# Substitutions in a nanobody against a STAS domain protein

The starting design was a 112-residue nanobody, modelled against the helices and neighbouring loops of a STAS domain-containing protein from Geodermatophilaceae.

Target sequence: MTTTPAGRGIVRLLNTADGRALCLAGEVDADAVDAFLRRYGREPVRVDRIDAGSVTWLSEPAVDLVLDHLDAAGRAGRPVACSGPPQVRRLLAGGHASRTVPTEEGPAHPWT

Starting nanobody: EVQLVESGGGLVQAGGSLRLSCVASGIDVSESYLAWYRQPPGNERDWVATIGAVGIFYADSVKGRFTVSRDNAKNTLYLQMNSLEPEDTATYYCWDQFDDIWGQGTLVTVSS

Numbering is sequential along each chain, with no antibody scheme. In the nanobody's CDR3, Trp95 and Gln97 lay along the target's Pro79–Cys82 stretch, Phe98 rested against a largely nonpolar patch, and Asp96 and Asp99 paired with target Arg89. CDR2 met the helix carrying target Leu67, Asp71 and Arg75, while CDR1 and framework Trp47 added packing.

All structures and outcomes here were computed, and none was measured in an assay. Each trial made one substitution in the nanobody, starting from the best design so far.

## Trial 1: phenylalanine 98 to threonine

In the Thr98 variant, the predicted interaction with the target was greatly weakened. Phe98 had packed against target Leu70, Cys82, Arg89 and Leu92, and without it no reliable binding arrangement emerged. A short, polar threonine probably could not cover that patch, and the substitution was dropped.

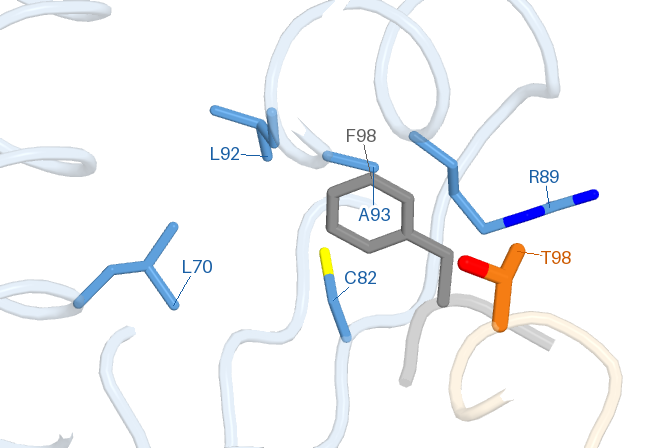
Phenylalanine 98 to threonine near Leu70, Cys82, Arg89 and Leu92, with the old side chain gray, the new one orange and target residues blue. Throughout, dashed lines are the polar contacts of just the one model drawn; the text follows the consensus of the predictions, so the two can differ.

## Trial 2: glutamine 97 to methionine

With methionine at 97, predicted binding was far worse. Gln97 had hydrogen-bonded to the backbone of target Val80 and paired main chain to main chain with Cys82. The variant could not be placed with confidence, perhaps because methionine's side chain cannot donate a hydrogen bond. Glutamine stayed.

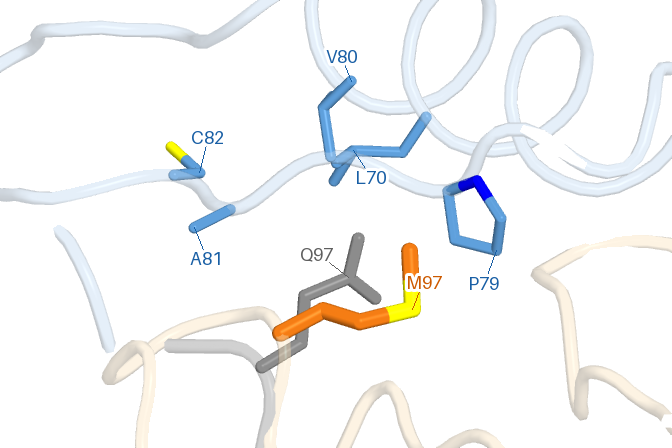
Glutamine 97 to methionine beside target Val80 and Cys82.

## Trial 3: phenylalanine 98 to proline

Modelled engagement of the target by the Pro98 variant waned sharply. Again there was no trustworthy pose. Proline removes the aromatic ring and constrains the backbone, and either could have disturbed CDR3's fit, so Phe98 was retained.

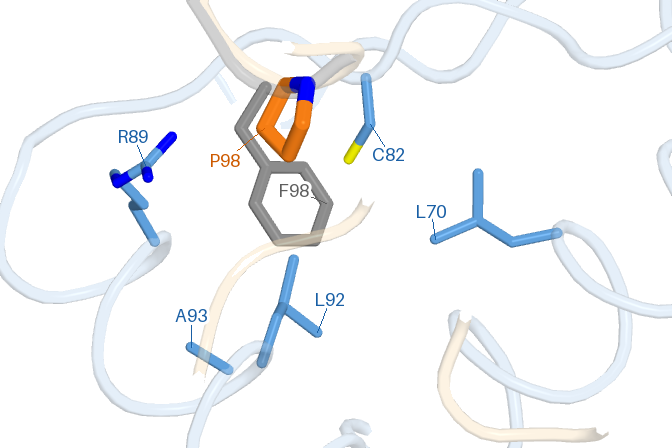
Phenylalanine 98 to proline, laid onto the earlier design's pose, with target Leu70, Cys82, Arg89 and Leu92.

## Trial 4: isoleucine 27 to arginine

In the Arg27 variant, the predicted interaction was strengthened, making it the best design so far. Like isoleucine, this CDR1 arginine packed against target Arg89, although that brought two positive charges together. The nanobody shifted, its Asp100 reached target Ala81, and its Val54 lost a backbone hydrogen bond to Asp71. These contacts do not clearly explain the gain.

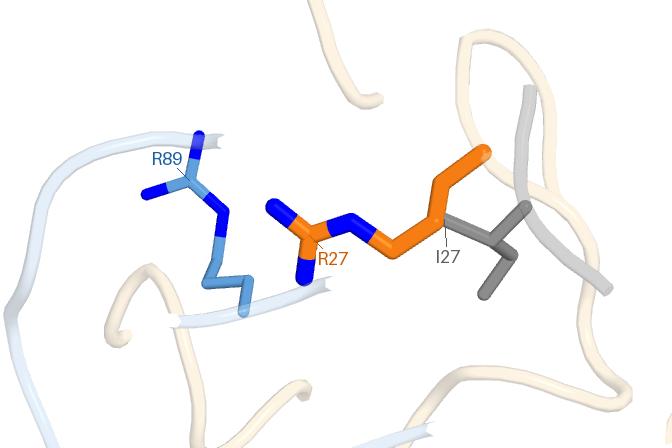
Isoleucine 27 to arginine next to target Arg89.

## Trial 5: isoleucine 56 to asparagine

With asparagine at 56, computed binding was much worse. Neither side chain at this CDR2 position touched the target consistently, though the pose moved and the nanobody's Phe98 picked up packing against target Leu70. Isoleucine may have supported the loop's shape, but the contacts leave the loss unexplained. Ile56 was kept.

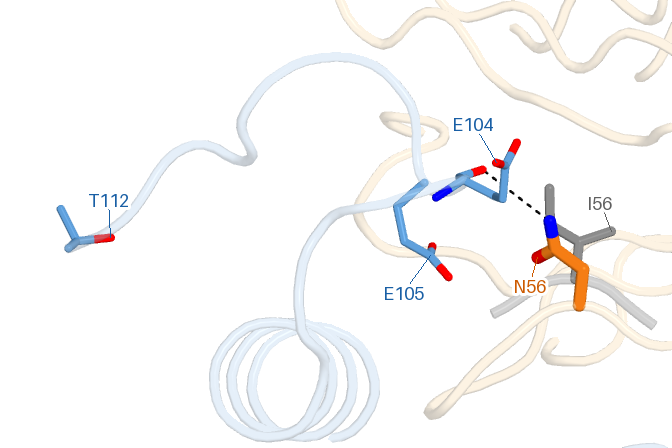
Isoleucine 56 to asparagine, with target Glu104, Glu105 and Thr112.

## Trial 6: glutamine 97 to histidine

Predicted engagement by the His97 variant waned. Histidine leaned on target Leu70 and Val80 in a shifted pose, giving up glutamine's hydrogen bonds to the Val80 and Cys82 backbone. Its ring is polar but apparently had the wrong geometry for those bonds, and it was not adopted.

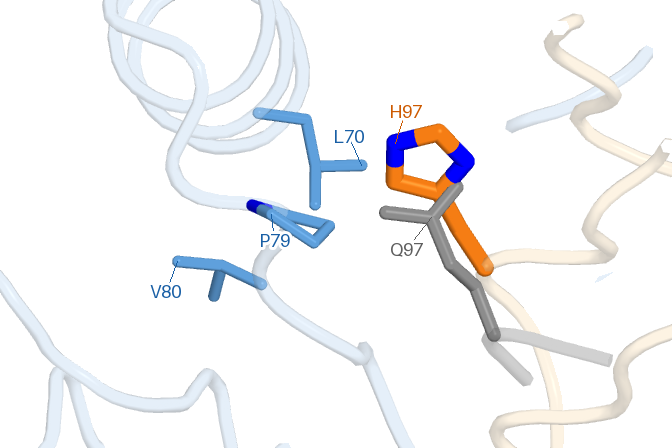
Glutamine 97 to histidine near target Leu70, Pro79 and Val80.

## Trial 7: serine 30 to lysine

In the Lys30 variant, the modelled interaction was weakened. Ser30 in CDR1 had only grazed target His96, and lysine found no lasting partner. The pose shifted and the nanobody's Ala53 packed against His96, which offers no obvious reason for the decline. Serine remained.

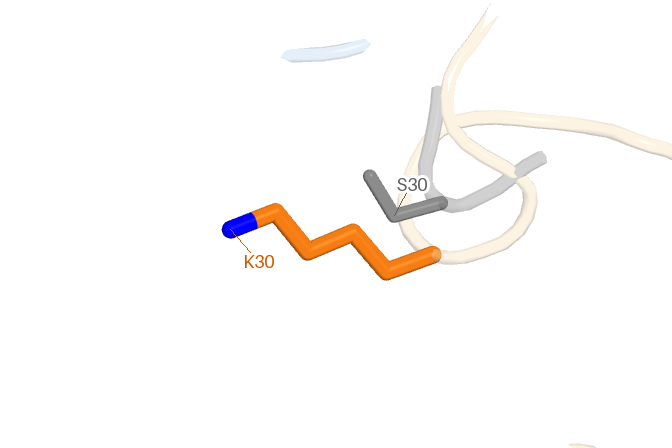
Serine 30 to lysine, with no target residue near enough to draw.

## Trial 8: glutamine 97 to serine

With serine at 97, predicted binding was better, and this became the best design so far. Serine preserved the main-chain pairing with target Cys82, and its hydroxyl bonded to the backbone of both Val80 and Cys82, where glutamine's side chain had reached only Val80. The nanobody's Tyr33 also traded packing on target Leu67 for hydrogen bonds to the Leu70 and Asp71 backbone and the Asp71 side chain. A small donor seemed to suit this close approach between chains.

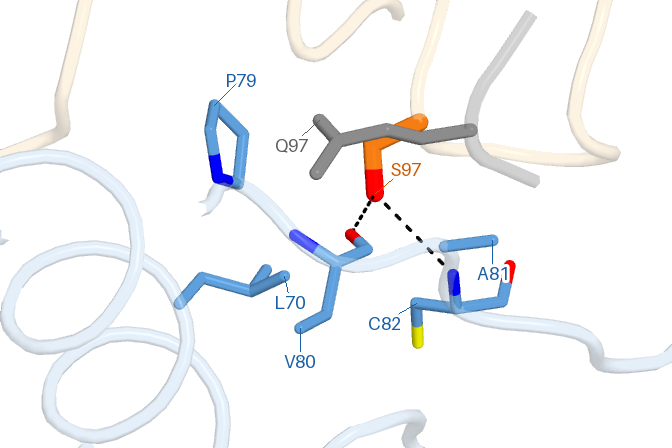
Glutamine 97 to serine against target Val80, Ala81 and Cys82.

## Trial 9: alanine 53 to leucine

Computed engagement by the Leu53 variant waned. Ala53 in CDR2 had packed on target Leu67 and His96, with backbone hydrogen bonds to Asp71 and Thr100. Leucine touched Leu67 and Leu92 but lost those bonds as the pose shifted. The nanobody's Val54 reached target Arg99, yet both it and Tyr33 let go of Asp71. The lost polar contacts probably outweighed the new packing, and the substitution was set aside.

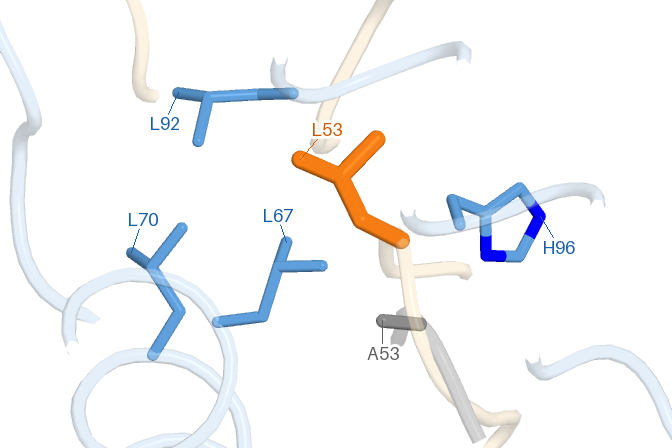
Alanine 53 to leucine, with the old binder laid onto the new pose, near target Leu67, Leu92 and His96.

## Trial 10: phenylalanine 57 to serine

In the Ser57 variant, the predicted interaction was greatly weakened. The CDR2 ring had lain across target Asp71, Gly74 and Arg75, whereas serine only brushed Arg75. The pose moved, and the nanobody's Phe98 left target Leu70. Glycine leaves a flat spot on a helix that a ring can cover, which probably made Phe57 valuable. It stayed.

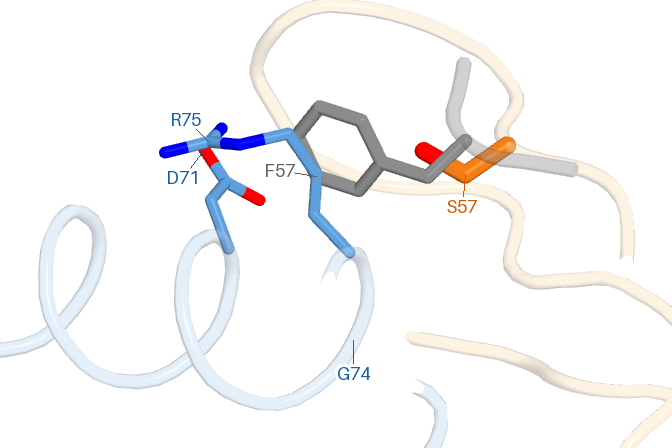
Phenylalanine 57 to serine over target Asp71, Gly74 and Arg75.

## Trial 11: phenylalanine 98 to lysine

With lysine at 98, modelled binding was far worse. The nanobody adopted a different pose in which lysine made no consistent contact. A positive charge would be expected to fit poorly among the target's leucines and beside its Arg89. The variant was discarded.

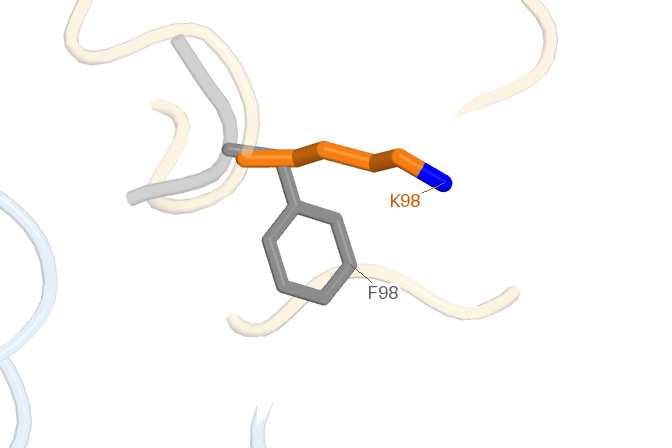
Phenylalanine 98 to lysine, with the old binder laid onto the new pose and no target residue near enough to draw.

## Trial 12: aspartate 99 to tryptophan

Predicted engagement by the Trp99 variant fell steeply. Packing against target Arg89 replaced the salt bridge to it. The nanobody's Arg27 also left Arg89, and Ser97 lost its side-chain bond to target Cys82. Phe98 gained contacts with target Leu67, Ala93 and His96, but these apparently could not make up for the lost polar interactions. Asp99 was kept.

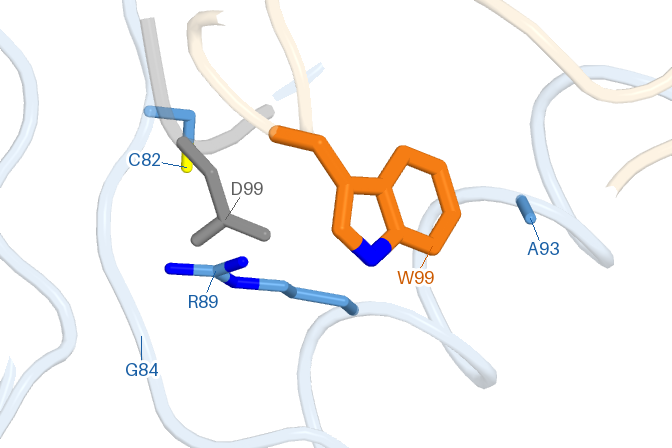
Aspartate 99 to tryptophan near target Cys82, Arg89 and Ala93.

## Trial 13: phenylalanine 98 to leucine

In the Leu98 variant, the computed interaction was severely weakened. Leucine touched only target Ala93, abandoning the ring's patch. The nanobody's Tyr33 gained packing on target Asp71, but Arg27 stopped packing on Arg89, and the Ser97 hydroxyl lost its bonds to Val80 and Cys82. Hydrophobicity alone seemed insufficient without the ring's size and shape, so Phe98 remained.

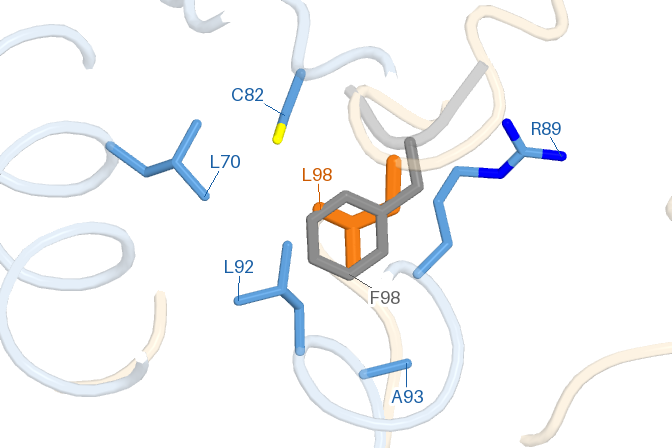
Phenylalanine 98 to leucine among target Leu70, Cys82, Arg89, Leu92 and Ala93.

## Trial 14: threonine 50 to isoleucine

With isoleucine at 50, predicted binding was much worse. Thr50 in CDR2 had just skimmed target Gly74 and Pro79. Isoleucine packed on Gly74, but the nanobody's Arg27 and Phe98 lost their packing on target Arg89 and Leu70, respectively. The extra bulk may have propped the surfaces apart, and threonine stayed.

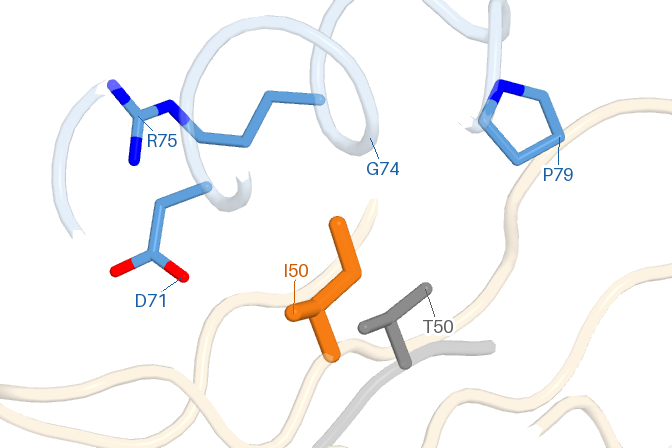
Threonine 50 to isoleucine near target Gly74 and Pro79.

## Trial 15: valine 54 to arginine

Modelled engagement by the Arg54 variant intensified, and it became the best design so far. Valine had offered only a backbone hydrogen bond to target Asp71. Arginine kept this and added salt bridges to Asp64 and Asp68, while the nanobody's Thr50 bonded to the backbone of target Gly74. These aspartates line one face of a helix, a natural match for a long, positive side chain.

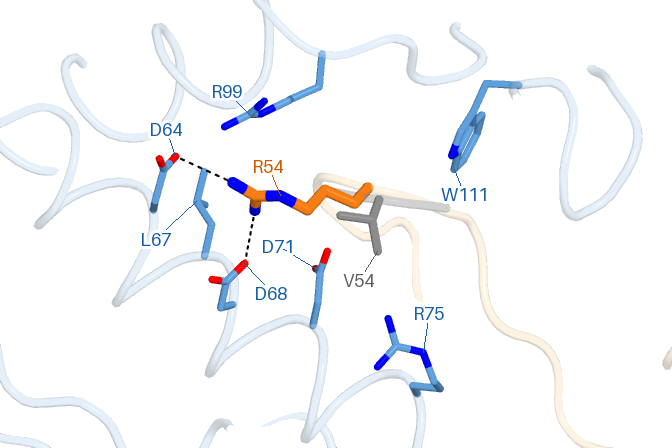
Valine 54 to arginine near target Asp64, Asp68 and Asp71.

## Trial 16: alanine 53 to leucine, with Arg54 present

In this Leu53 variant, the predicted interaction was strengthened, giving a new best design so far. Leucine packed on target Leu67, Leu92 and Ala93, giving up alanine's His96 contact and backbone bond to Asp71. As the pose shifted, the nanobody's Arg54 lost its Asp64 salt bridge and its own backbone bond to Asp71. It instead formed a salt bridge with Asp71, packed on Leu67 and bonded to that residue's backbone.

The only difference from the variant in trial 9 was arginine at 54. Its long side chain plausibly held Asp71 while the loop moved to accommodate leucine, which valine could not do.

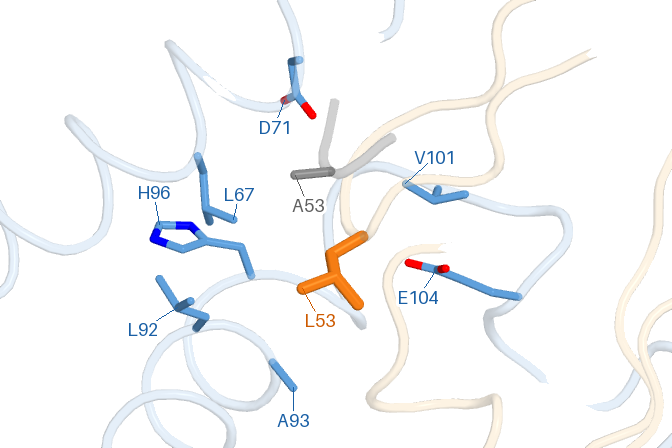
Alanine 53 to leucine among target Leu67, Leu92, Ala93 and His96.

## Trial 17: tryptophan 95 to methionine

With methionine at 95, computed binding was far worse. Tryptophan had covered target Pro79, Val80 and Ala81, while methionine made no stable contact. In the shifted pose, the nanobody's Trp47 left Pro79 and Ser97 lost its bonds to Cys82. New packing by Tyr33 on target Pro79 and Phe98 on Leu70 apparently could not replace the broad ring. Trp95 was retained.

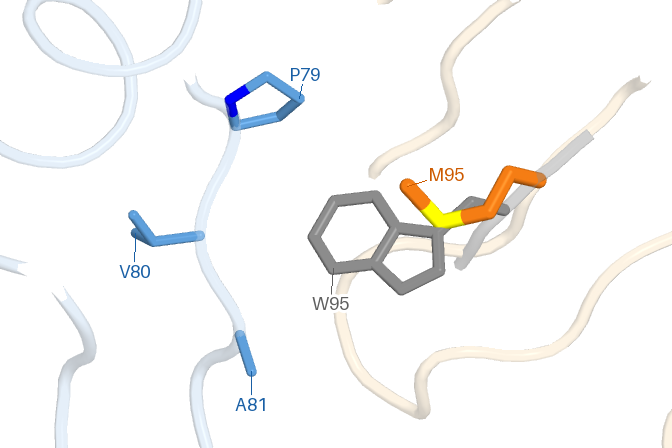
Tryptophan 95 to methionine beside target Pro79, Val80 and Ala81.

## Trial 18: serine 97 to leucine

Predicted engagement by the Leu97 variant dropped sharply. Leucine kept the main-chain pairing with target Cys82 and packed on Pro79 and Val80, but had no hydroxyl for the target backbone. The nanobody's Trp95 lost target Ala81, although Arg54 regained Asp64. As with methionine and histidine, the missing side-chain hydrogen bonding was a likely cause. Serine stayed.

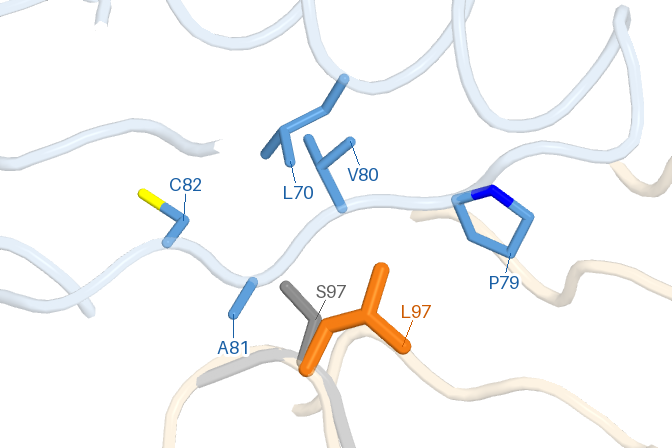
Serine 97 to leucine against target Pro79, Val80 and Cys82.

## Trial 19: tryptophan 95 to isoleucine

In the Ile95 variant, the modelled interaction was weakened. Isoleucine kept none of tryptophan's contacts, and the pose shifted. The nanobody's Trp47 left target Pro79, and Tyr33 exchanged Asp71 for Gly74 and Val80, while Tyr37 bonded to the Gly77 backbone. Once more, a smaller aliphatic side chain seemed unable to span this surface, and it was not kept.

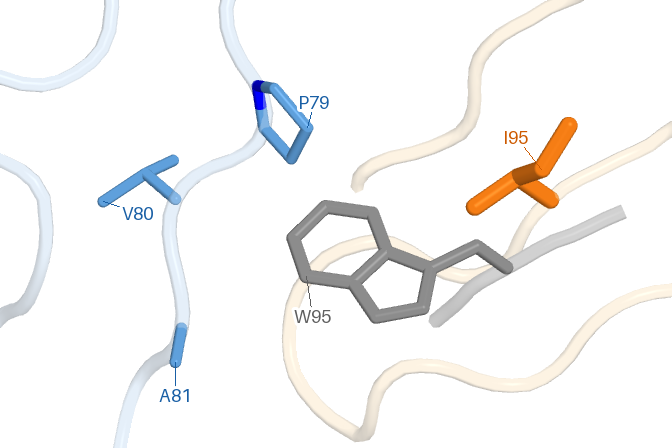
Tryptophan 95 to isoleucine beside target Pro79, Val80 and Ala81.

## What this target wants from a binder

The best design overall came from trial 16 and carried Arg27, Leu53, Arg54 and Ser97. Its interface was confidently modelled, and its predicted binding was far better than that of the starting design.

Final nanobody: EVQLVESGGGLVQAGGSLRLSCVASGRDVSESYLAWYRQPPGNERDWVATIGLRGIFYADSVKGRFTVSRDNAKNTLYLQMNSLEPEDTATYYCWDSFDDIWGQGTLVTVSS

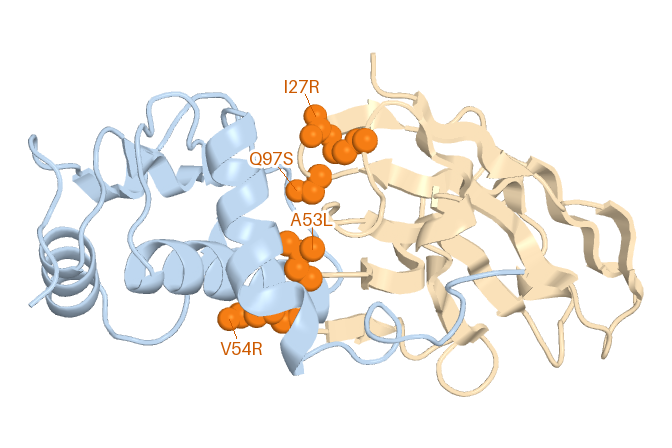
The final complex, with the target pale blue, the nanobody pale orange and the side chains changed from the start as orange spheres.

The predictions favored large aromatic side chains at the main packing sites: nanobody Phe98 against target Cys82, Arg89 and Leu92, Trp95 over Pro79–Ala81, and Phe57 across Gly74 and its neighbours. Every replacement tried there did worse, though none was another aromatic.

Among polar contacts, they favored a small hydrogen-bond donor at nanobody position 97 for the target's Val80 and Cys82 backbone, an acid at 99 for Arg89, and arginine at 54 for the acidic helix around Asp68 and Asp71. Leucine at 53 suited the target's Leu67 and Leu92 patch, but helped only once Arg54 was present. Arg27 was also favored, for unclear reasons.

The predictions argued against trading the polar contacts at 97 and 99 for bulky packing, and against isoleucine at the close approach of position 50. They also disfavored Lys30 and Asn56, so a position with little direct contact should not be assumed free to change.